# Mutating a nanobody against a bacterial DUF433 protein

The surface covered by this nanobody was a largely helical patch on a bacterial DUF433 domain-containing protein. Two stretches of the target chain formed it, both mixing charged side chains with aromatic and aliphatic ones.

Target sequence: MQLEDYLEFINPNEIRLKGHRIGIEDIIKYYLDGYTPEQILQELPTLNLEKIYAVITYYLQNRSAMDAYLLRLWKQREQHYQEFITHPSPLRQRLQAVKQQREQEKLKHESSVSP

Starting nanobody: EVQLVESGGGVVQPGGSLRLSCAASGFAFKLSRMYWYRQAAGIERELIASISMLGDTFYVDSVKGRFTISRDNSENTMYLQMNSLRAEDTGLYYCAKPRPGPGPGPVPDPSDMAVWGQGTLVTVSS

Predicted structure:
């Protein structure tokens, strides 16, 4: 079985684990940030160690190309984030309101007598 | 091993300036958003600023216009230039990096941070 048998090459900017919607860039980012394969599995529990090791091995065998791939993908994610925060966003307002509500509920709980 | 090391804190008078540094190692710094938090005595850590991998910035209202976050990916270092300092800016200043997955979006939860530095103390007093 070849390492590429674990992967689905959709286009130059999209390489996924076969049978999953997850892109390999997420697994590789965990690895580059010091996570062990076991820790990666805890974060991505729909995977297994065999698939995680296959992605890491593919990265190590193709470092130069994969580093360029990661840079392209993470730049795309940042561009989408910037579009999100530069437009009026009901979600952004709701997240701030939820945080404020949680802080107020925490204060009410701390000030009340426990039953 | 992932490490974040803050430096540049000190004692300044109101209206003064300080520049904080956060030296990073052990992770893909250039691919990561980075955050500055501060903690005054007896209070939870609060977000003050963040910077994306492309250099786009966010500031909470209380520091907007006075603080400037920046990064140097070639040195794996993030900075916080603090001007027009006030007594309420006194506290421990921490840099933080998030988990590798989807970013925390515009209102990060401290639990979204994977690594914290040890902090650098800023004291603003006359």
């Amino acid at each position: 079985m070849q390492l590429e048998d674990y992967l689905e090459f959709i286009n130059p900017n999209e390489i996924r684990l076969k049978g999953h919607r997850i892109g390999i860039e997420d697994i590789i980012k965990y690895y580059l940030d010091g996570y062990t394969p076991e820790q990666i599995l805890q974060e991505l529990p729909t995977l297994n160690l065999e698939k995680i090791y296959a992605v890491i091995t593919y990265y190590l065998q193709n470092r130069s190309a994969m580093d360029a791939y990661l840079l392209r993908l993470w730049k795309q994610r940042e561009q989408h984030y910037q579009e999100f925060i530069t437009h009026p966003s009901p979600l952004r307002q709701r997240l701030q309101a939820v945080k404020q509500q949680r802080e107020q509920e925490k204060l009410k709980h701390e000030s009340s007598v426990s039953p | 091993e992932v490490q974040l090391v803050e430096s540049g804190g000190g004692v300044v008078q109101p209206g003064g300036s300080l520049r904080l540094s956060c030296a990073a190692s052990g992770f893909a710094f250039k691919l990561s958003r980075m955050y500055w938090y501060r903690q005054a005595a007896g209070i939870e850590r609060e977000l003050i600023a963040s910077i994306s991998m492309l250099g786009d910035t966010f500031y909470v209202d209380s520091v907007k216009g006075r603080f400037t976050i920046s990064r140097d990916n070639s040195e794996n270092t993030m900075y916080l230039q603090m001007n027009s300092l006030r007594a309420e800016d006194t506290g421990l200043y921490y840099c933080a990096k998030p988990r590798p997955g989807p970013g925390p979006g515009p209102v990060p939860d401290p639990s979204d941070m994977a690594v914290w530095g040890q902090g650098t103390l800023v004291t603003v007093s006359s």

Target Lys29, Tyr30, Asp33 and Tyr35 lay in one stretch, and Leu71, Trp74, Lys75, Glu78, Tyr81 and Gln82 in the other. Residues are numbered sequentially along each chain, without an antibody scheme. All structures and binding effects were computed rather than measured, and may be mistaken.

Every mutation was in the nanobody, and each variant was compared with the parent sequence, meaning the best design up to that point.

## 1. Positions 54 and 107

The first variant changed leucine 54 to isoleucine and valine 107 to isoleucine. Leu54, in CDR2, rested against target Lys75 and Glu78, while Val107, in CDR3, had no regular partner. The pair was predicted to weaken binding and was dropped. No reliable placement on the target emerged, so contacts could not explain the result.

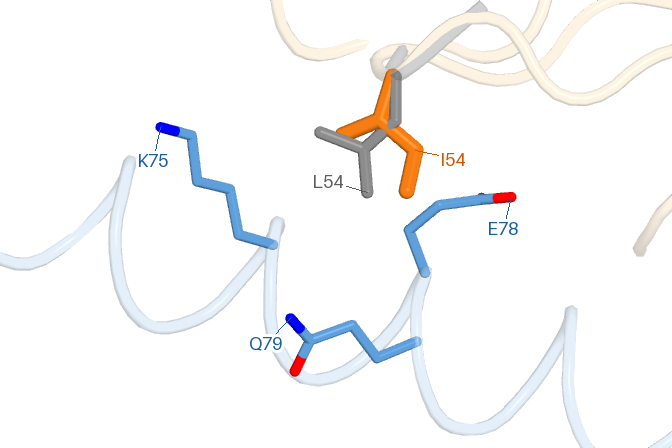
Leucine 54 to isoleucine, overlaid on the parent pose near target Lys75, Glu78 and Gln79, with the old side chain gray, the new one orange and target residues blue. In every panel, a dashed line is a polar contact in that particular model; the description keeps to bonds found in a majority of the models.

## 2. Positions 26, 33 and 52

Glycine 26 to threonine, arginine 33 to phenylalanine and serine 52 to methionine came together. In CDR1, Gly26 grazed target Leu32, Asp33 and Gly34, and Arg33 formed a salt bridge with target Glu78. Ser52, in CDR2, hydrogen-bonded to the same glutamate.

The calculation strongly disfavored this variant and left its position uncertain. Replacing two polar partners of a carboxylate with hydrophobic groups was a plausible cause.

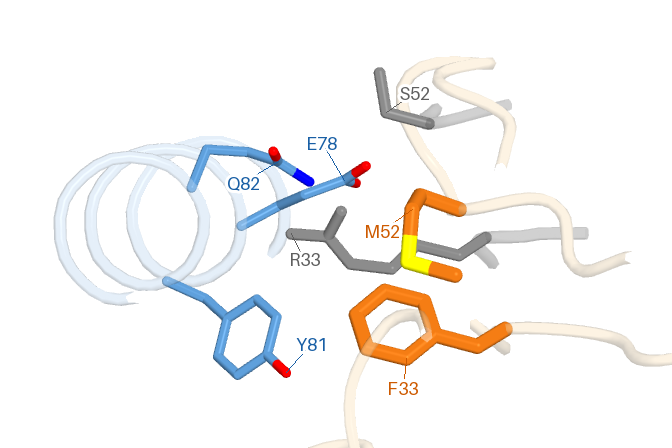
Serine 52 to methionine and arginine 33 to phenylalanine, near target Glu78, Tyr81 and Gln82.

## 3. Positions 31 and 114

This variant carried leucine 31 to isoleucine and alanine 114 to aspartate. Leu31, in CDR1, nestled against target Lys29, Leu71 and Trp74, and Ala114, in CDR3, brushed target Tyr35.

It was superior by the score and became the parent sequence. Ile31 kept the same partners, while Asp114 met target Tyr35 with a hydrogen bond. Nanobody Ala28 gained contact with target Lys29, and nanobody Lys97 no longer sat near that like charge. Either mutation could have supplied the benefit.

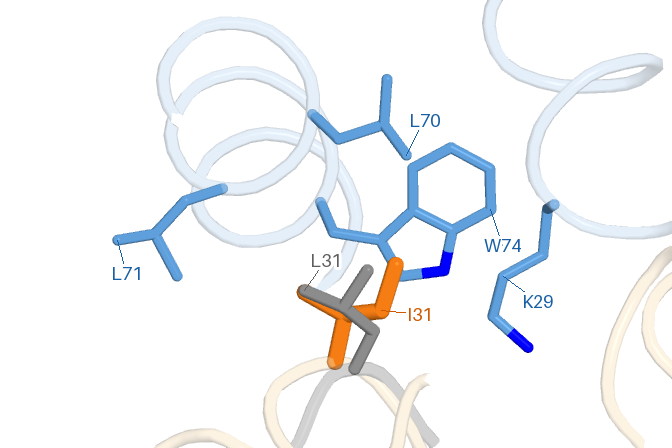
Leucine 31 to isoleucine among target Lys29, Leu70, Leu71 and Trp74.

## 4. Positions 31, 56 and 99

The mutations were isoleucine 31 to methionine, aspartate 56 to alanine and arginine 99 to valine. Ile31 touched target Lys29, Leu71 and Trp74. Asp56, in CDR2, lay against target Gln82 and near the like charge of Glu78, while Arg99, in CDR3, formed a salt bridge with target Glu43.

Together they were predicted to impair binding severely, and no dependable complex resulted. Flexible methionine may have fitted less well than a branched side chain, but its effect was not isolated.

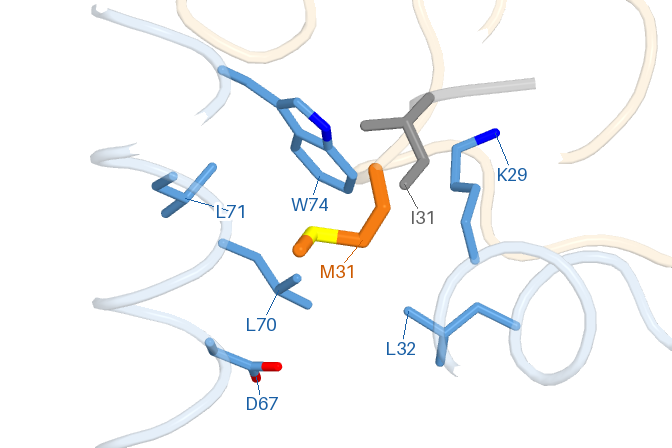
Isoleucine 31 to methionine, with target residues including Lys29, Leu71 and Trp74.

## 5. Positions 27, 28 and 97

Phenylalanine 27 to histidine, alanine 28 to tyrosine and lysine 97 to asparagine all involved partners of target Asp33. Phe27 leaned on it, Ala28 made a backbone hydrogen bond to it, and Lys97 reached it from CDR3 with a salt bridge. Ala28 also touched target Lys29 and Leu32.

By the score, the variant was far inferior, and it could not be placed reliably. Loss of the charge pair and crowding at position 28 were both possible reasons.

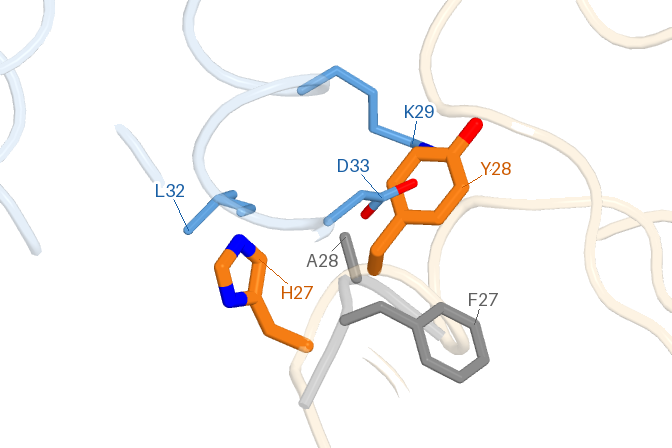
Alanine 28 to tyrosine and phenylalanine 27 to histidine, overlaid on the parent pose near target Lys29, Leu32 and Asp33.

## 6. Positions 27 and 53

Phenylalanine 27 to tyrosine was paired with methionine 53 to tyrosine. Phe27 contacted target Asp33, and Met53, in CDR2, lay along target Trp74, Lys75 and Glu78. Binding was predicted to weaken greatly, with no clear arrangement of the complex. A rigid ring may have followed the helix less well than methionine, or the added hydroxyl at position 27 may have been poorly accommodated.

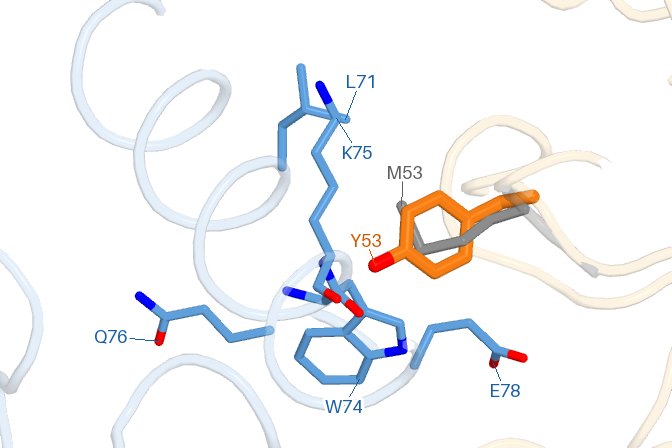
Methionine 53 to tyrosine, overlaid on the parent pose near target Trp74, Lys75 and Glu78.

## 7. Positions 97, 104 and 105

CDR3 received lysine 97 to tyrosine, proline 104 to leucine and glycine 105 to tyrosine. Lys97 paired with target Asp33, Pro104 had no lasting contact, and Gly105 skimmed target Tyr81.

The combination was heavily disfavored by the calculation and gave no trustworthy structure. It removed a positive charge beside the aspartate, and replacing proline and glycine may also have reshaped the loop.

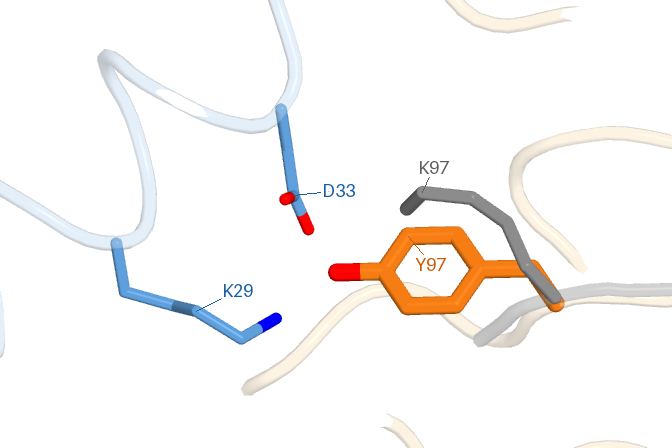
Lysine 97 to tyrosine, overlaid on the parent pose beside target Lys29 and Asp33.

## 8. Positions 56 and 99

Aspartate 56 to asparagine accompanied arginine 99 to glycine. Asp56 touched target Gln82 close to Glu78, and Arg99 was paired with target Glu43.

Predicted binding was essentially unchanged, and the parent sequence was retained. Asn56 kept the Gln82 contact without the like charge, nanobody Ser52 gained a hydrogen bond to target Glu78, and Gly99 had no steady partner. Either the lost salt bridge mattered little, or relief of repulsion offset it.

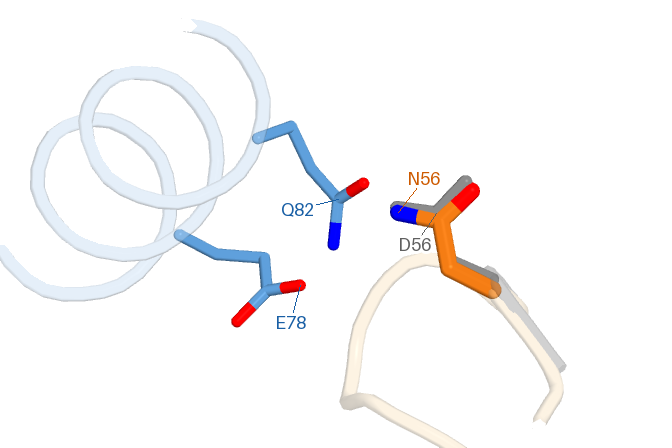
Aspartate 56 to asparagine beside target Glu78 and Gln82.

## 9. Positions 31 and 114

Next came isoleucine 31 to aspartate and aspartate 114 to phenylalanine. Ile31 sat against target Lys29, Leu71 and Trp74, and Asp114 hydrogen-bonded to target Tyr35.

These mutations were predicted to impair binding sharply, leaving the binding geometry unresolved. Burying a carboxylate against leucine and tryptophan was probably costly despite the nearby lysine, and phenylalanine could not preserve the hydrogen bond.

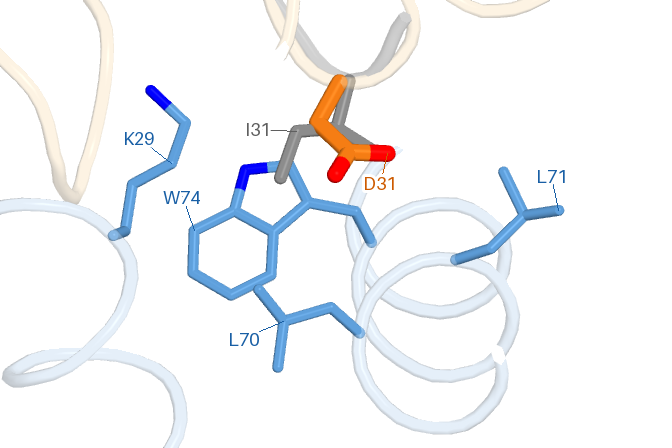
Isoleucine 31 to aspartate, overlaid on the parent pose among target Lys29, Leu70, Leu71 and Trp74.

## 10. Positions 54, 97 and 99

This variant combined leucine 54 to histidine, lysine 97 to histidine and arginine 99 to methionine. Leu54 touched target Lys75 and Glu78, while Lys97 and Arg99 formed salt bridges with target Asp33 and Glu43, respectively.

It proved far inferior by the score and had no convincing placement. Histidine is shorter than lysine and mostly uncharged at neutral pH, so both salt bridges were probably lost.

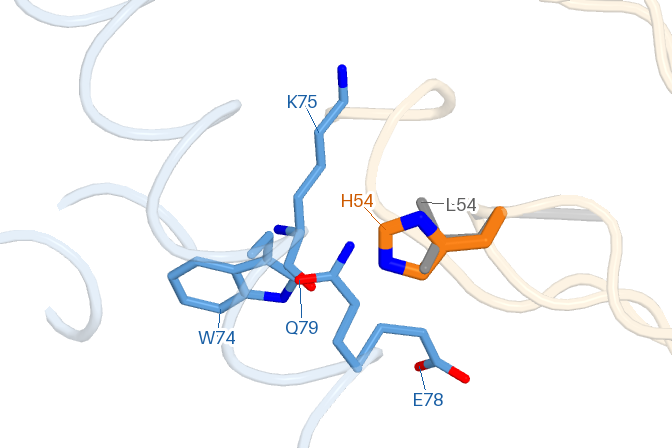
Leucine 54 to histidine, overlaid on the parent pose near target Trp74, Lys75, Glu78 and Gln79.

## 11. Positions 54, 56 and 101

Leucine 54 to serine, aspartate 56 to asparagine and glycine 101 to leucine were made together. Leu54 lay against target Lys75 and Glu78, Asp56 touched target Gln82 near Glu78, and Gly101, in CDR3, only grazed target Tyr30.

The variant was predicted to strengthen binding and became the parent sequence. Ser54 made hydrogen bonds to target Glu78, including a backbone one, and nanobody Asn56 and Ser52 bonded to it too. That glutamate lost its salt bridge with nanobody Arg33 and its packing with Ser52 and Met53. Leu101 settled against target Asp26, Tyr30 and Trp74.

Neutral donors around the carboxylate and new hydrophobic contact with the aromatic rings could both have helped, although their shares could not be separated.

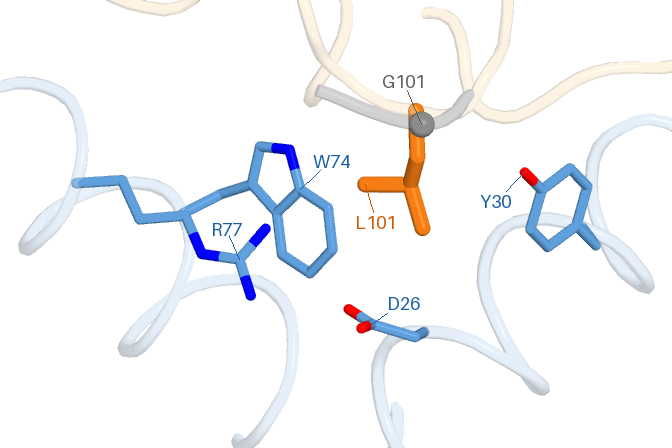
Glycine 101 to leucine beside target Asp26, Tyr30, Trp74 and Arg77.

## 12. Positions 27 and 101

The mutations were phenylalanine 27 to valine and leucine 101 to isoleucine. Phe27 rested on target Asp33, and Leu101 on target Asp26, Tyr30 and Trp74. The calculation strongly disfavored the pair and offered no secure model. Valine may have been too short to replace the ring, or isoleucine's branch near the backbone may have disturbed the fit of CDR3.

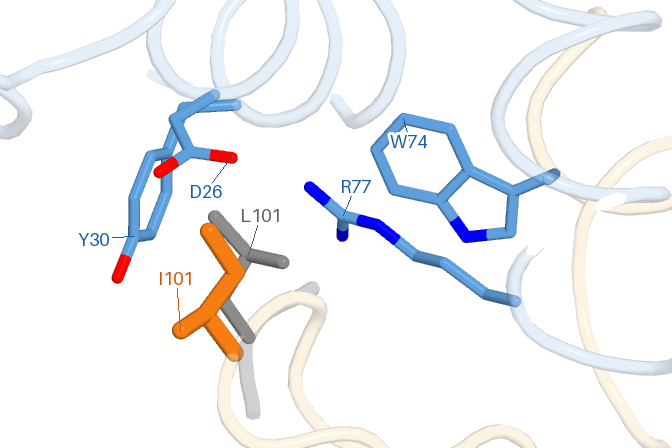
Leucine 101 to isoleucine, overlaid on the parent pose near target Asp26, Tyr30, Trp74 and Arg77.

## 13. Positions 56 and 97

Asparagine 56 to aspartate was combined with lysine 97 to glycine. Asn56 hydrogen-bonded to target Glu78, and Lys97 held its salt bridge with target Asp33.

A large weakening of binding was predicted, without a reliable structure. Earlier parent sequences had tolerated Asp56, which cast suspicion on the missing lysine, although renewed repulsion from Glu78 could have contributed.

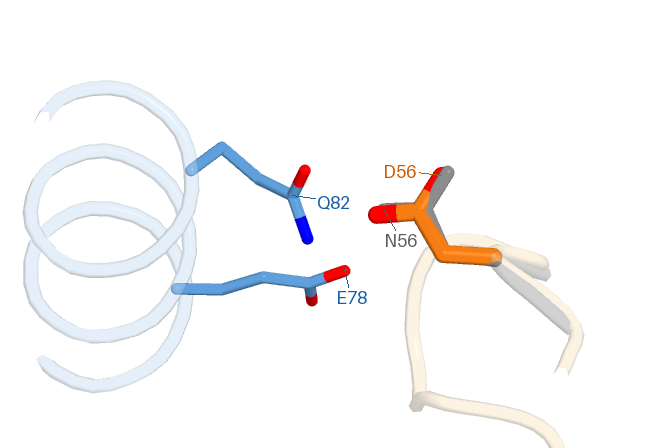
Asparagine 56 to aspartate, overlaid on the parent pose beside target Glu78 and Gln82.

## 14. Positions 26 and 56

This variant carried glycine 26 to serine and asparagine 56 to arginine. Gly26 lightly touched target Leu32, Asp33 and Gly34, and Asn56 bonded to target Glu78.

The result was far inferior by the score. Ser26 hydrogen-bonded to the backbone of target Leu32, and Arg56 to target Gln82 in place of Glu78. Nanobody Phe27 shifted from target Asp33 to Leu32 and Asp67, and nanobody Val2 met Asp33. Nanobody Ala28 lost its backbone bond to Asp33 and its contact with target Lys29. The new interactions apparently did not repay those displaced.

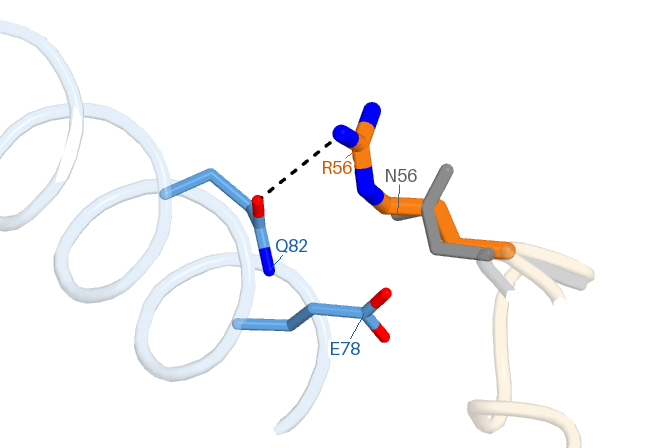
Asparagine 56 to arginine beside target Glu78 and Gln82.

## 15. Positions 58, 109 and 114

Phenylalanine 58 to tyrosine, aspartate 109 to serine and aspartate 114 to glycine came together. Neither Phe58, in CDR2, nor Asp109, in CDR3, had a steady target partner, and Asp114 by now only brushed target Tyr35.

They were predicted to impair binding greatly, and the complex was poorly defined. Such sparse contacts did not explain so large an effect.

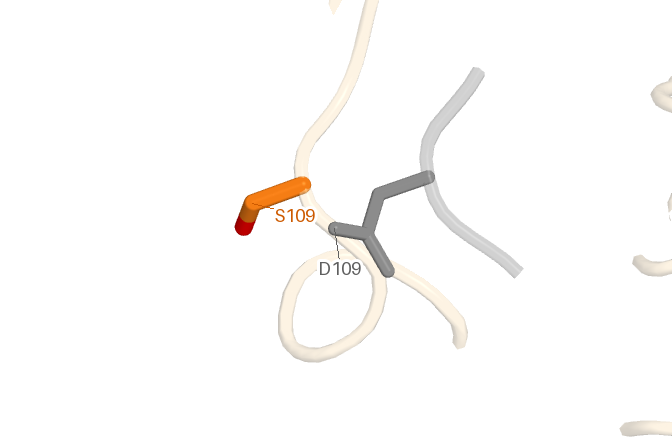
Aspartate 109 to serine, with no target residue near enough to be drawn.

## The resulting design and the target's preferences

Variant 11 was the best overall: EVQLVESGGGVVQPGGSLRLSCAASGFAFKISRMYWYRQAAGIERELIASISMSGNTFYVDSVKGRFTISRDNSENTMYLQMNSLRAEDTGLYYCAKPRPLPGPGPVPDPSDMDVWGQGTLVTVSS

It carried leucine 31 to isoleucine, leucine 54 to serine, aspartate 56 to asparagine, glycine 101 to leucine and alanine 114 to aspartate. It was far superior to the starting nanobody by the score, and its interface was predicted with moderate confidence.

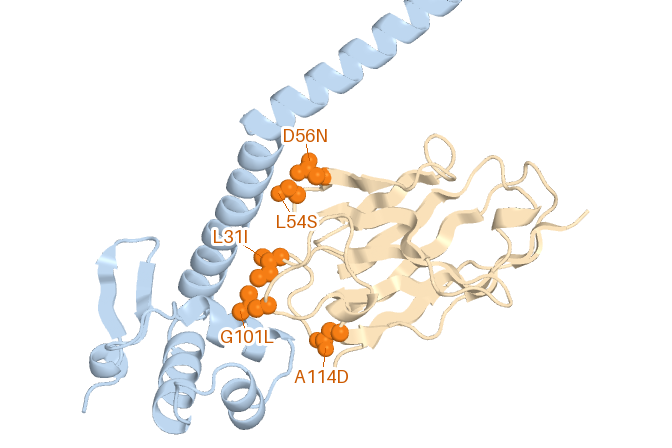
The whole final complex, with the target pale blue, the nanobody pale orange and side chains that differ from the start as orange spheres.

Because mutations always came in groups, preferences at single positions remained inferences. Around target Asp33, the predictions favored a nanobody with phenylalanine at 27, a small residue making a backbone hydrogen bond at 28, and positively charged lysine at 97. Around target Glu78, they favored small, neutral hydrogen-bond donors at nanobody positions 52, 54 and 56. Hydrophobic nanobody side chains completed the interface, with Ile31, Met53 and Leu101 surrounding target Trp74, Pro100 against target Tyr30 and Tyr35, and Pro106 against target Tyr81.

The predictions disfavored variants that replaced nanobody Phe27 or Lys97, put a charge at 31, placed bulky residues at 28 or 56, or exchanged polar partners of target Glu78 for hydrophobic ones. They also argued against assuming that conservative mutations, or mutations outside the contact surface, would be harmless.